Interviewer: What surface of the target does this binder cover?

Designer: The target is archaeal DNA-directed RNA polymerase subunit H. The binder, a helical minibinder of 76 residues, lies across a tyrosine-rich strand, the loop leading into it, and a neighbouring hydrophobic patch. All structures and outcomes here are a structural model's predictions, plausible but unverified by experiment.

Interviewer: The target sequence is: MPDGGKIDVSLNNLVPKHEVISKSEEDKLLEAIGIRKQQLPKLKVTDPQCKLLGAKIGDVVKISRTDMGPNYYYRRVVK

The starting binder is: SNAEVEAEAKRGIAELKKLFAEGANFEKIEKKLKSLSKKVAKKVAFYINKMILKGKIKASPEMKRKFFFLQQELMQ

A model of the two together, with the target as the first chain:
């Protein structure tokens, strides 16, 4: 029952992708930069993106855009 | 246009690479980056930060940290 014939057009570039990164990726990031997680910009746990991701306080969220090539930044989930 | 942004980004990258190679301080690097349009600055900062983290652009630990936060600031 596949839906046939649809145009393969992505609109994801209008809304940046948010993803919770793994503990391993977080550790590598923090070590490579030489910072503590608490120095990252904040993202409230009540933010709609956190609710969609199931993100919890203390998580690090990677925010990506691809409309002009890859570009991403990080925020720490806080209350 | 996208093509113009890409051309400006390539020039900005070359300029920042030169500043890092010359041992320019953070204030000079920040000033140059912020002289670019917002779209161009975002692309340049992302590329330079990535190259620093890969070890392809040499930066002191302090410079690496400061430039990382500058890139984060530009994206917000």

Would changing glutamine 72 to phenylalanine make the binder better?

Designer: Probably not; it looks far worse. Gln72, on the binder's fourth helix, rests against target Tyr73 and hydrogen-bonds to the backbone of Tyr74. Phenylalanine's side chain cannot make that bond, but the mutant has no reliable bound pose, so the cause is uncertain.

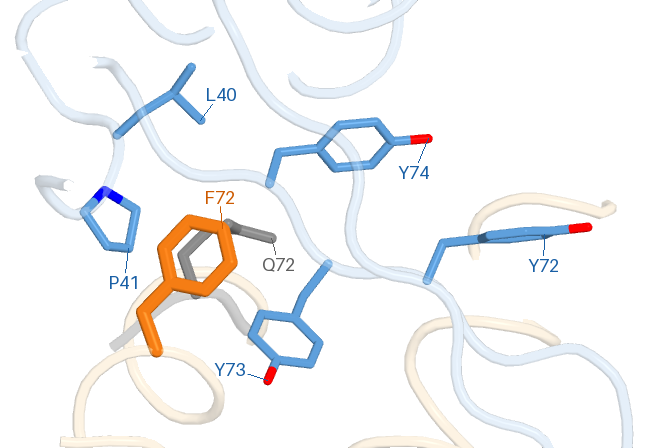
Glutamine 72 to phenylalanine, with the old side chain gray, the new one orange, and target residues including Tyr73 and Tyr74 blue. Dashes in these pictures mark polar contacts in a single prediction; the discussion ignores those that don't recur across predictions.

Interviewer: Gain, loss or no change from phenylalanine 46 to glutamine?

Designer: A large predicted loss. Phe46, on the third helix, lies against target Pro70, Asn71 and Tyr72. Glutamine hydrogen-bonds to the Tyr72 backbone but leaves Pro70, and hydrogen bonds from other binder residues to target Asn71 disappear. The ring's broad face probably suits this spot better.

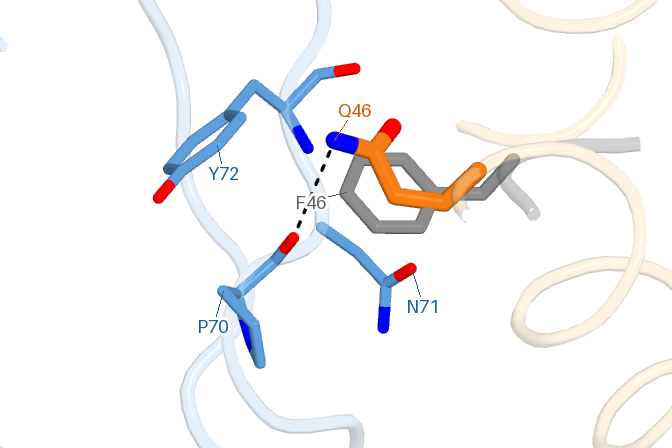
Phenylalanine 46 to glutamine, beside target Pro70, Asn71 and Tyr72.

Interviewer: True or false: the asparagine 49 to phenylalanine mutant and the starting design bind about equally.

Designer: False; the mutant is predicted to bind better. Asn49, on the third helix, has no lasting contact, whereas phenylalanine reaches target Leu29, Ile33, Tyr72 and Tyr74. Covering that hydrophobic patch apparently outweighs contacts lost with target Ala32 and Asn71. This mutant becomes the working design.

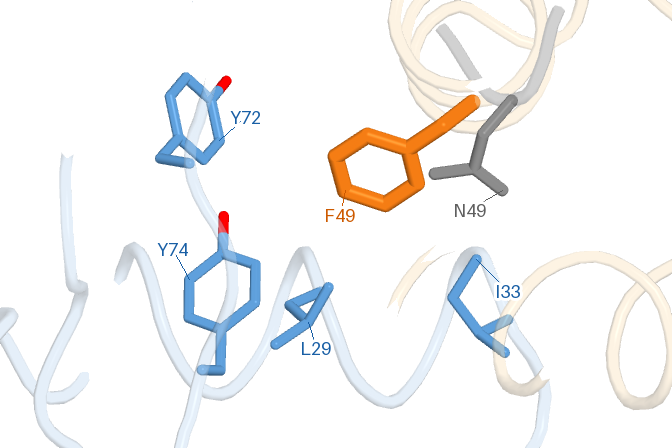
Asparagine 49 to phenylalanine, with target Leu29, Ile33, Tyr72 and Tyr74.

Interviewer: Rate lysine 39 to arginine: helps, hurts, or neutral?

Designer: Neutral, by prediction. Either long, positive side chain leans from the third helix onto target Met68, so little changes. Lys39 stays.

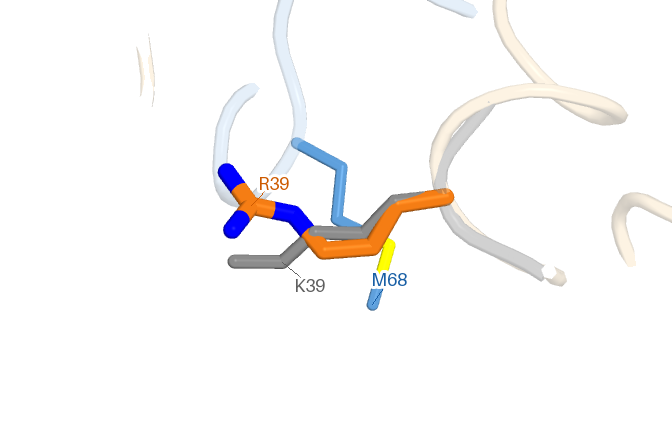
Lysine 39 to arginine, beside target Met68.

Interviewer: Would lysine 42 to arginine, phenylalanine 49 to valine and phenylalanine 69 to aspartate together improve the binder?

Designer: Probably not; it looks much worse. Binder Arg42 picks up target Met68, but Val49 no longer holds the hydrophobic patch, and Asp69, on the fourth helix, gives up target Ile35 and Gln39. Losing the rings is the likely cost, though no single mutation can be blamed.

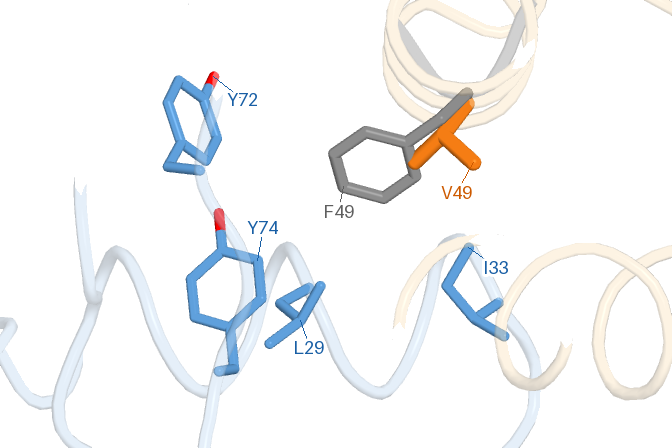
Phenylalanine 49 to valine, with target Leu29, Ile33, Tyr72 and Tyr74.

Interviewer: Gain, loss or no change from glutamine 72 to phenylalanine, now alongside binder Phe49?

Designer: Again a large computed loss. The glutamine's contacts with target Tyr73 and the Tyr74 backbone are given up, and no dependable arrangement of the complex emerges. Phe49 does not rescue this mutation.

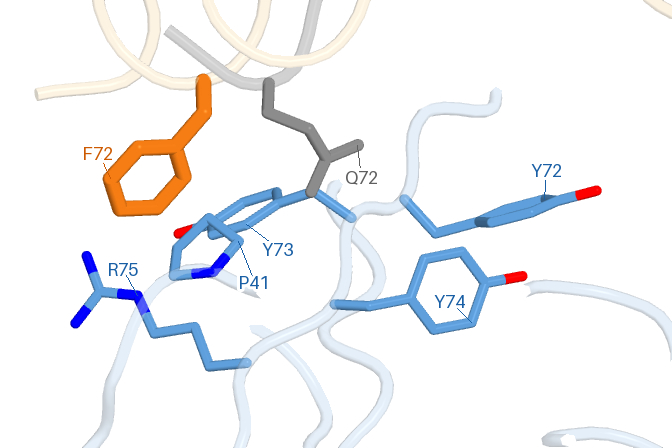
Glutamine 72 to phenylalanine, near target Pro41, Tyr73, Tyr74 and Arg75.

Interviewer: True or false: combining tyrosine 47 to histidine, glutamine 71 to lysine and glutamine 72 to phenylalanine leaves binding about the same.

Designer: False; predicted binding improves, and all three join the working design. Binder Phe72 now sits against target Pro41, Tyr73 and Arg75. Its neighbour Lys71 keeps the glutamine's hydrogen bond to the target's Tyr72 backbone and adds one to target Asn71. Binder position 47 has no stable contact either way. Since Phe72 fares badly alone, it seems to need one or both partners, perhaps Lys71 as an anchor to the strand.

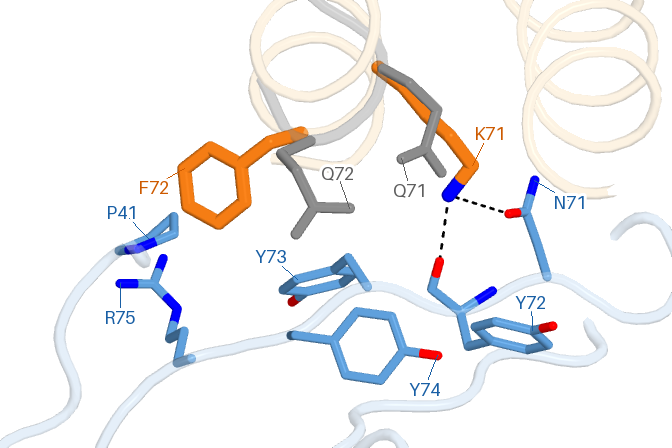
Glutamine 72 to phenylalanine and glutamine 71 to lysine, with target Pro41 and Asn71 through Arg75.

Interviewer: How do you rate phenylalanine 46 to glutamine in this working design?

Designer: It is predicted to hurt badly here too. Glutamine touches target Asn71 and Tyr72 and bonds to the latter's backbone, but again abandons Pro70. Binder Phe49 and Leu53 also lose target Leu29, suggesting that the ring helps seat the whole third helix.

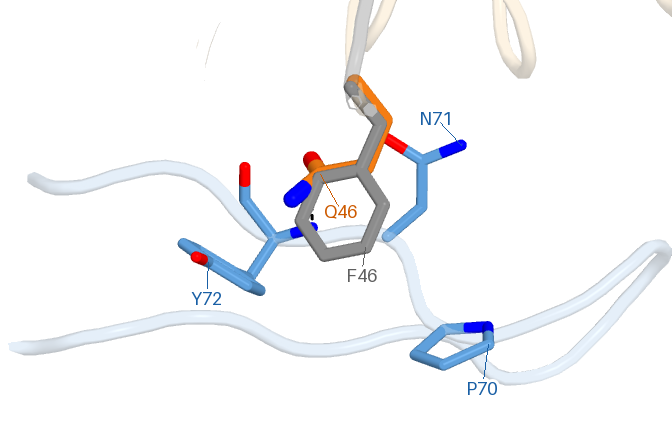
Phenylalanine 46 to glutamine, with target Pro70, Asn71 and Tyr72.

Interviewer: Would phenylalanine 46 to tyrosine, phenylalanine 68 to leucine and glutamine 76 to glutamate make a better binder?

Designer: Probably not; it looks far worse. In the working design, Phe46 covers target Pro70, Phe68 on the fourth helix meets target Ile33, Ile35 and Leu40, and the terminal Gln76 hydrogen-bonds to target Arg75. The mutant cannot be placed with confidence, so contacts cannot tell us which change matters.

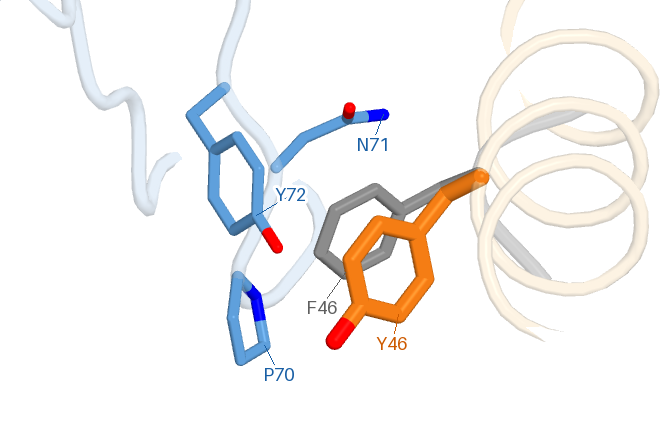
Phenylalanine 46 to tyrosine, overlaid on the earlier design's pose beside target Pro70, Asn71 and Tyr72.

Interviewer: Gain, loss or no change from turning lysine 64, arginine 65 and phenylalanine 68 all to glutamate?

Designer: A heavy loss is expected. These fourth-helix residues cover target Ile33, Ile35 and Leu40, and the mutant finds no convincing pose. Clustered negative charges are probably a poor match for such an oily surface.

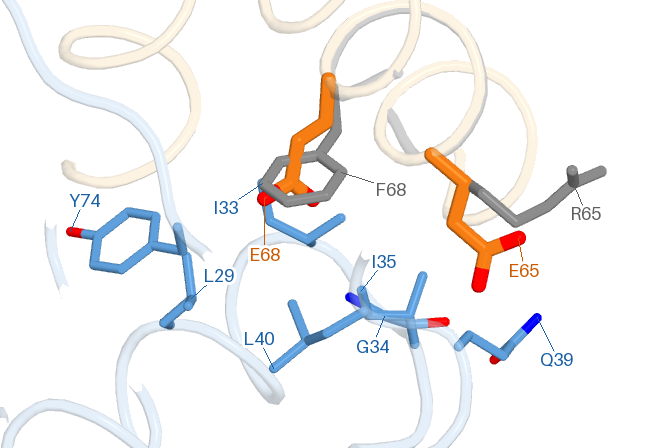
Phenylalanine 68 and arginine 65 to glutamate, overlaid on the earlier design's pose near target Ile33, Ile35 and Leu40.

Interviewer: True or false: the lysine 50 to glutamate mutant binds about as well as the working design.

Designer: False; its modelled binding is far worse. Lys50, on the third helix, only grazes target Tyr72. Glutamate hydrogen-bonds to it, but binder Phe49 loses target Leu29, Tyr72 and Tyr74. The new bond seems to come at the expense of more valuable packing.

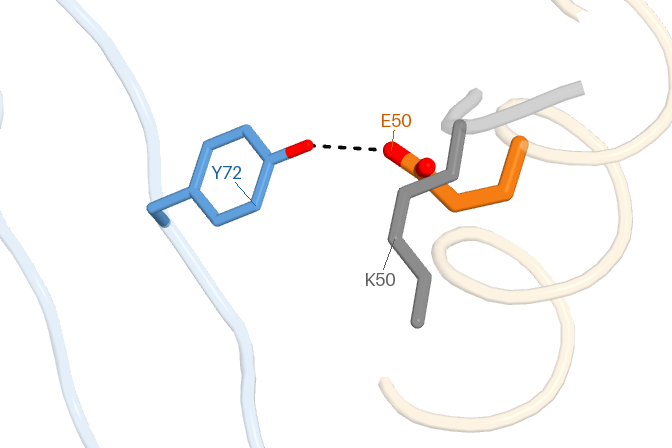
Lysine 50 to glutamate, beside target Tyr72.

Interviewer: Does proline 61 to lysine help, hurt, or do neither?

Designer: Neither, in the prediction. Pro61, on the fourth helix, just brushes target Ile33. Lysine reaches target Gly34, while binder Phe49 loses target Ile33 and binder Phe68 loses target Ile35. These shifts may cancel out, and Pro61 stays.

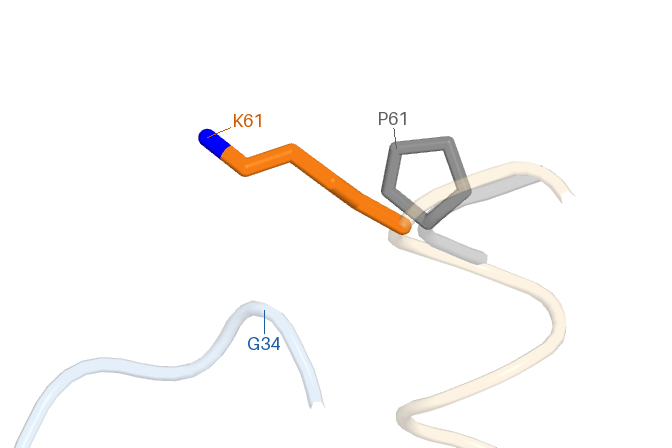
Proline 61 to lysine, beside target Gly34.

Interviewer: Would phenylalanine 49 to glutamate, phenylalanine 72 to leucine and glutamine 76 to asparagine be an improvement?

Designer: Probably not; it looks much worse, with no trustworthy pose. A charge replaces the ring on the hydrophobic patch, and smaller side chains replace those reaching target Pro41, Tyr73 and Arg75. Any of these could contribute.

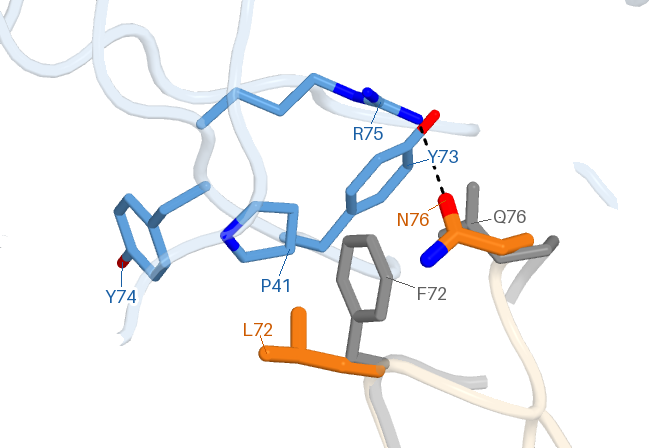
Phenylalanine 72 to leucine and glutamine 76 to asparagine, with target Pro41, Tyr73, Tyr74 and Arg75.

Interviewer: Gain, loss or no change from lysine 42 to arginine alone?

Designer: A predicted gain, and the working design takes it on. Either residue at this third-helix position makes a backbone hydrogen bond to target Asn71 and sits near the like charge of target Arg65. Arginine adds a salt bridge to target Asp67 and contact with Met68, which binder Lys38 now touches too. Its broad charged group probably fits this loop better. The earlier mutant containing Arg42 also lacks Phe49 and Phe69, which may mask any benefit there.

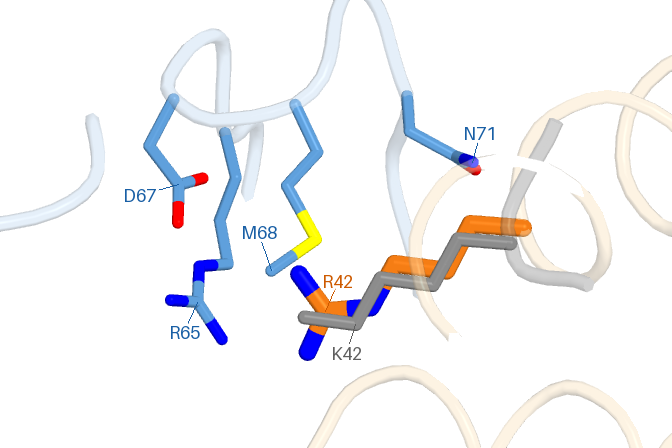
Lysine 42 to arginine, with target Arg65, Asp67, Met68 and Asn71.

Interviewer: True or false: phenylalanine 68 to tryptophan leaves binding about equal.

Designer: False; computed binding is far worse. Tryptophan keeps target Ile33, Ile35 and Leu40 and adds Pro41 and Tyr74. Yet despite other new contacts, binder Arg42 loses target Met68 and Asn71, and binder Lys38 loses Met68. The bulkier ring may shift how the binder sits.

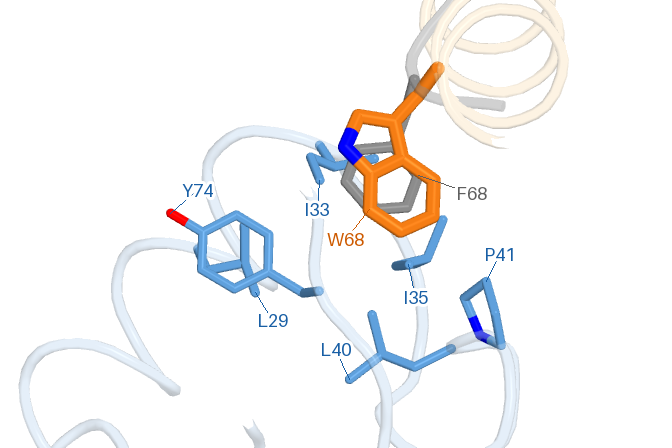
Phenylalanine 68 to tryptophan, among target Ile33, Ile35, Leu40, Pro41 and Tyr74.

Interviewer: Rate methionine 75 to glycine: helps, hurts, or neutral?

Designer: It hurts greatly in the model. Met75, at the end of the fourth helix, lies against target Arg65, Asn71 and Tyr73, with a backbone hydrogen bond to that arginine. Glycine hardly reaches Tyr73, and binder Arg42 again loses contacts. Removing the side chain probably leaves a gap, and glycine may also fray the helix.

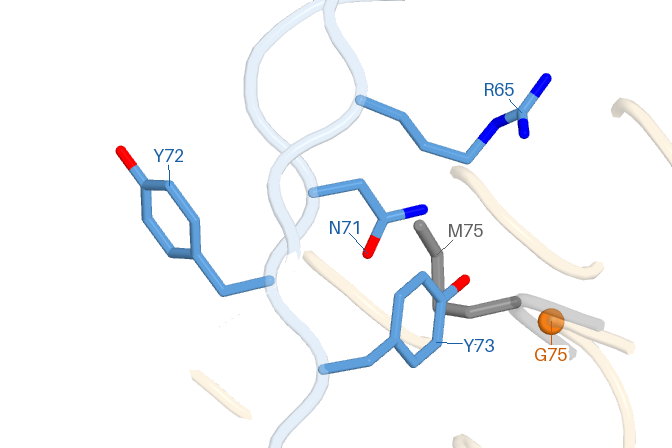
Methionine 75 to glycine, with target Arg65, Asn71, Tyr72 and Tyr73.

Interviewer: Would arginine 65 to lysine, phenylalanine 68 to glutamate and phenylalanine 72 to glutamate make the binder better?

Designer: Probably not; it looks far worse and has no credible docked position. Binder Arg65 rests on target Ile35, and the rings cover target Ile33, Ile35, Leu40, Pro41 and Tyr73. Burying carboxylates there is likely costly, although the mutations' effects cannot be separated.

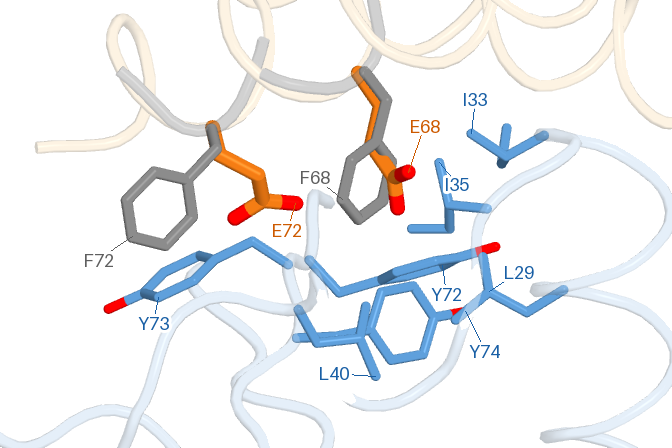
Phenylalanines 68 and 72 to glutamate, overlaid on the earlier design's pose near target Ile33, Ile35, Leu40 and Tyr73.

Interviewer: Gain, loss or no change from methionine 75 to glutamine?

Designer: A predicted loss, though milder than with glycine. Glutamine keeps target Asn71 and Tyr73 and hydrogen-bonds to the former, but loses target Arg65. Its similar length probably preserves only part of methionine's fit, and Met75 stays.

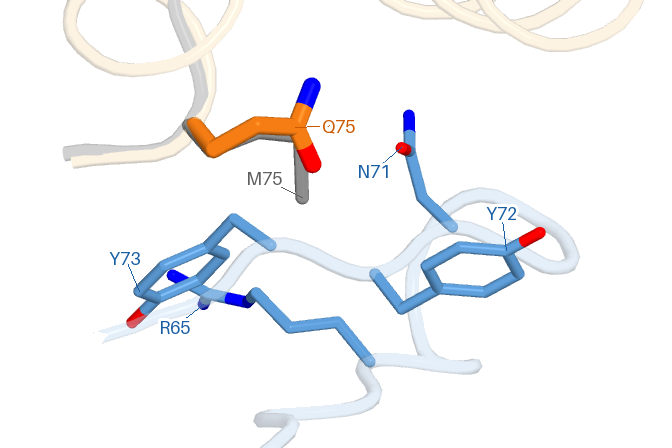
Methionine 75 to glutamine, with target Arg65, Asn71, Tyr72 and Tyr73.

Interviewer: Which design comes out best overall?

Designer: The one carrying Arg42, His47, Phe49, Lys71 and Phe72. It is predicted to bind far better than the start, with a confidently modelled interface.

Its sequence is: SNAEVEAEAKRGIAELKKLFAEGANFEKIEKKLKSLSKKVARKVAFHIFKMILKGKIKASPEMKRKFFFLKFELMQ

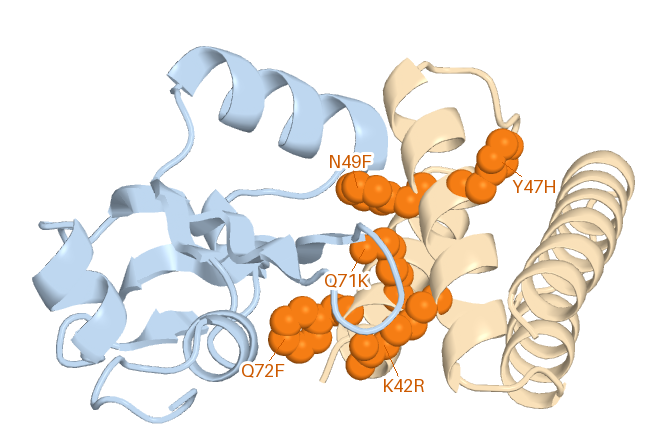
The final complex, with the target pale blue, the binder pale orange, and side chains that differ from the start as orange spheres.

Interviewer: What does this target want from a binder?

Designer: The predictions favor phenylalanines at the centre of the interface: binder position 46 against target Pro70, position 49 on the patch formed by target Leu29, Ile33, Tyr72 and Tyr74, and position 68 against target Ile35 and Leu40. Phenylalanine at binder position 72 is favored only in company with Lys71 and His47. At the edges, they favor arginine at 42, paired with target Asp67, and methionine at 75, lying across the target's strands.

They disfavor acidic residues facing the hydrophobic surface, glutamate at binder position 50, tryptophan at 68 and glycine at 75. They also warn against trading packing for a hydrogen bond, an exchange that lowers predicted binding at binder positions 46, 50 and 75.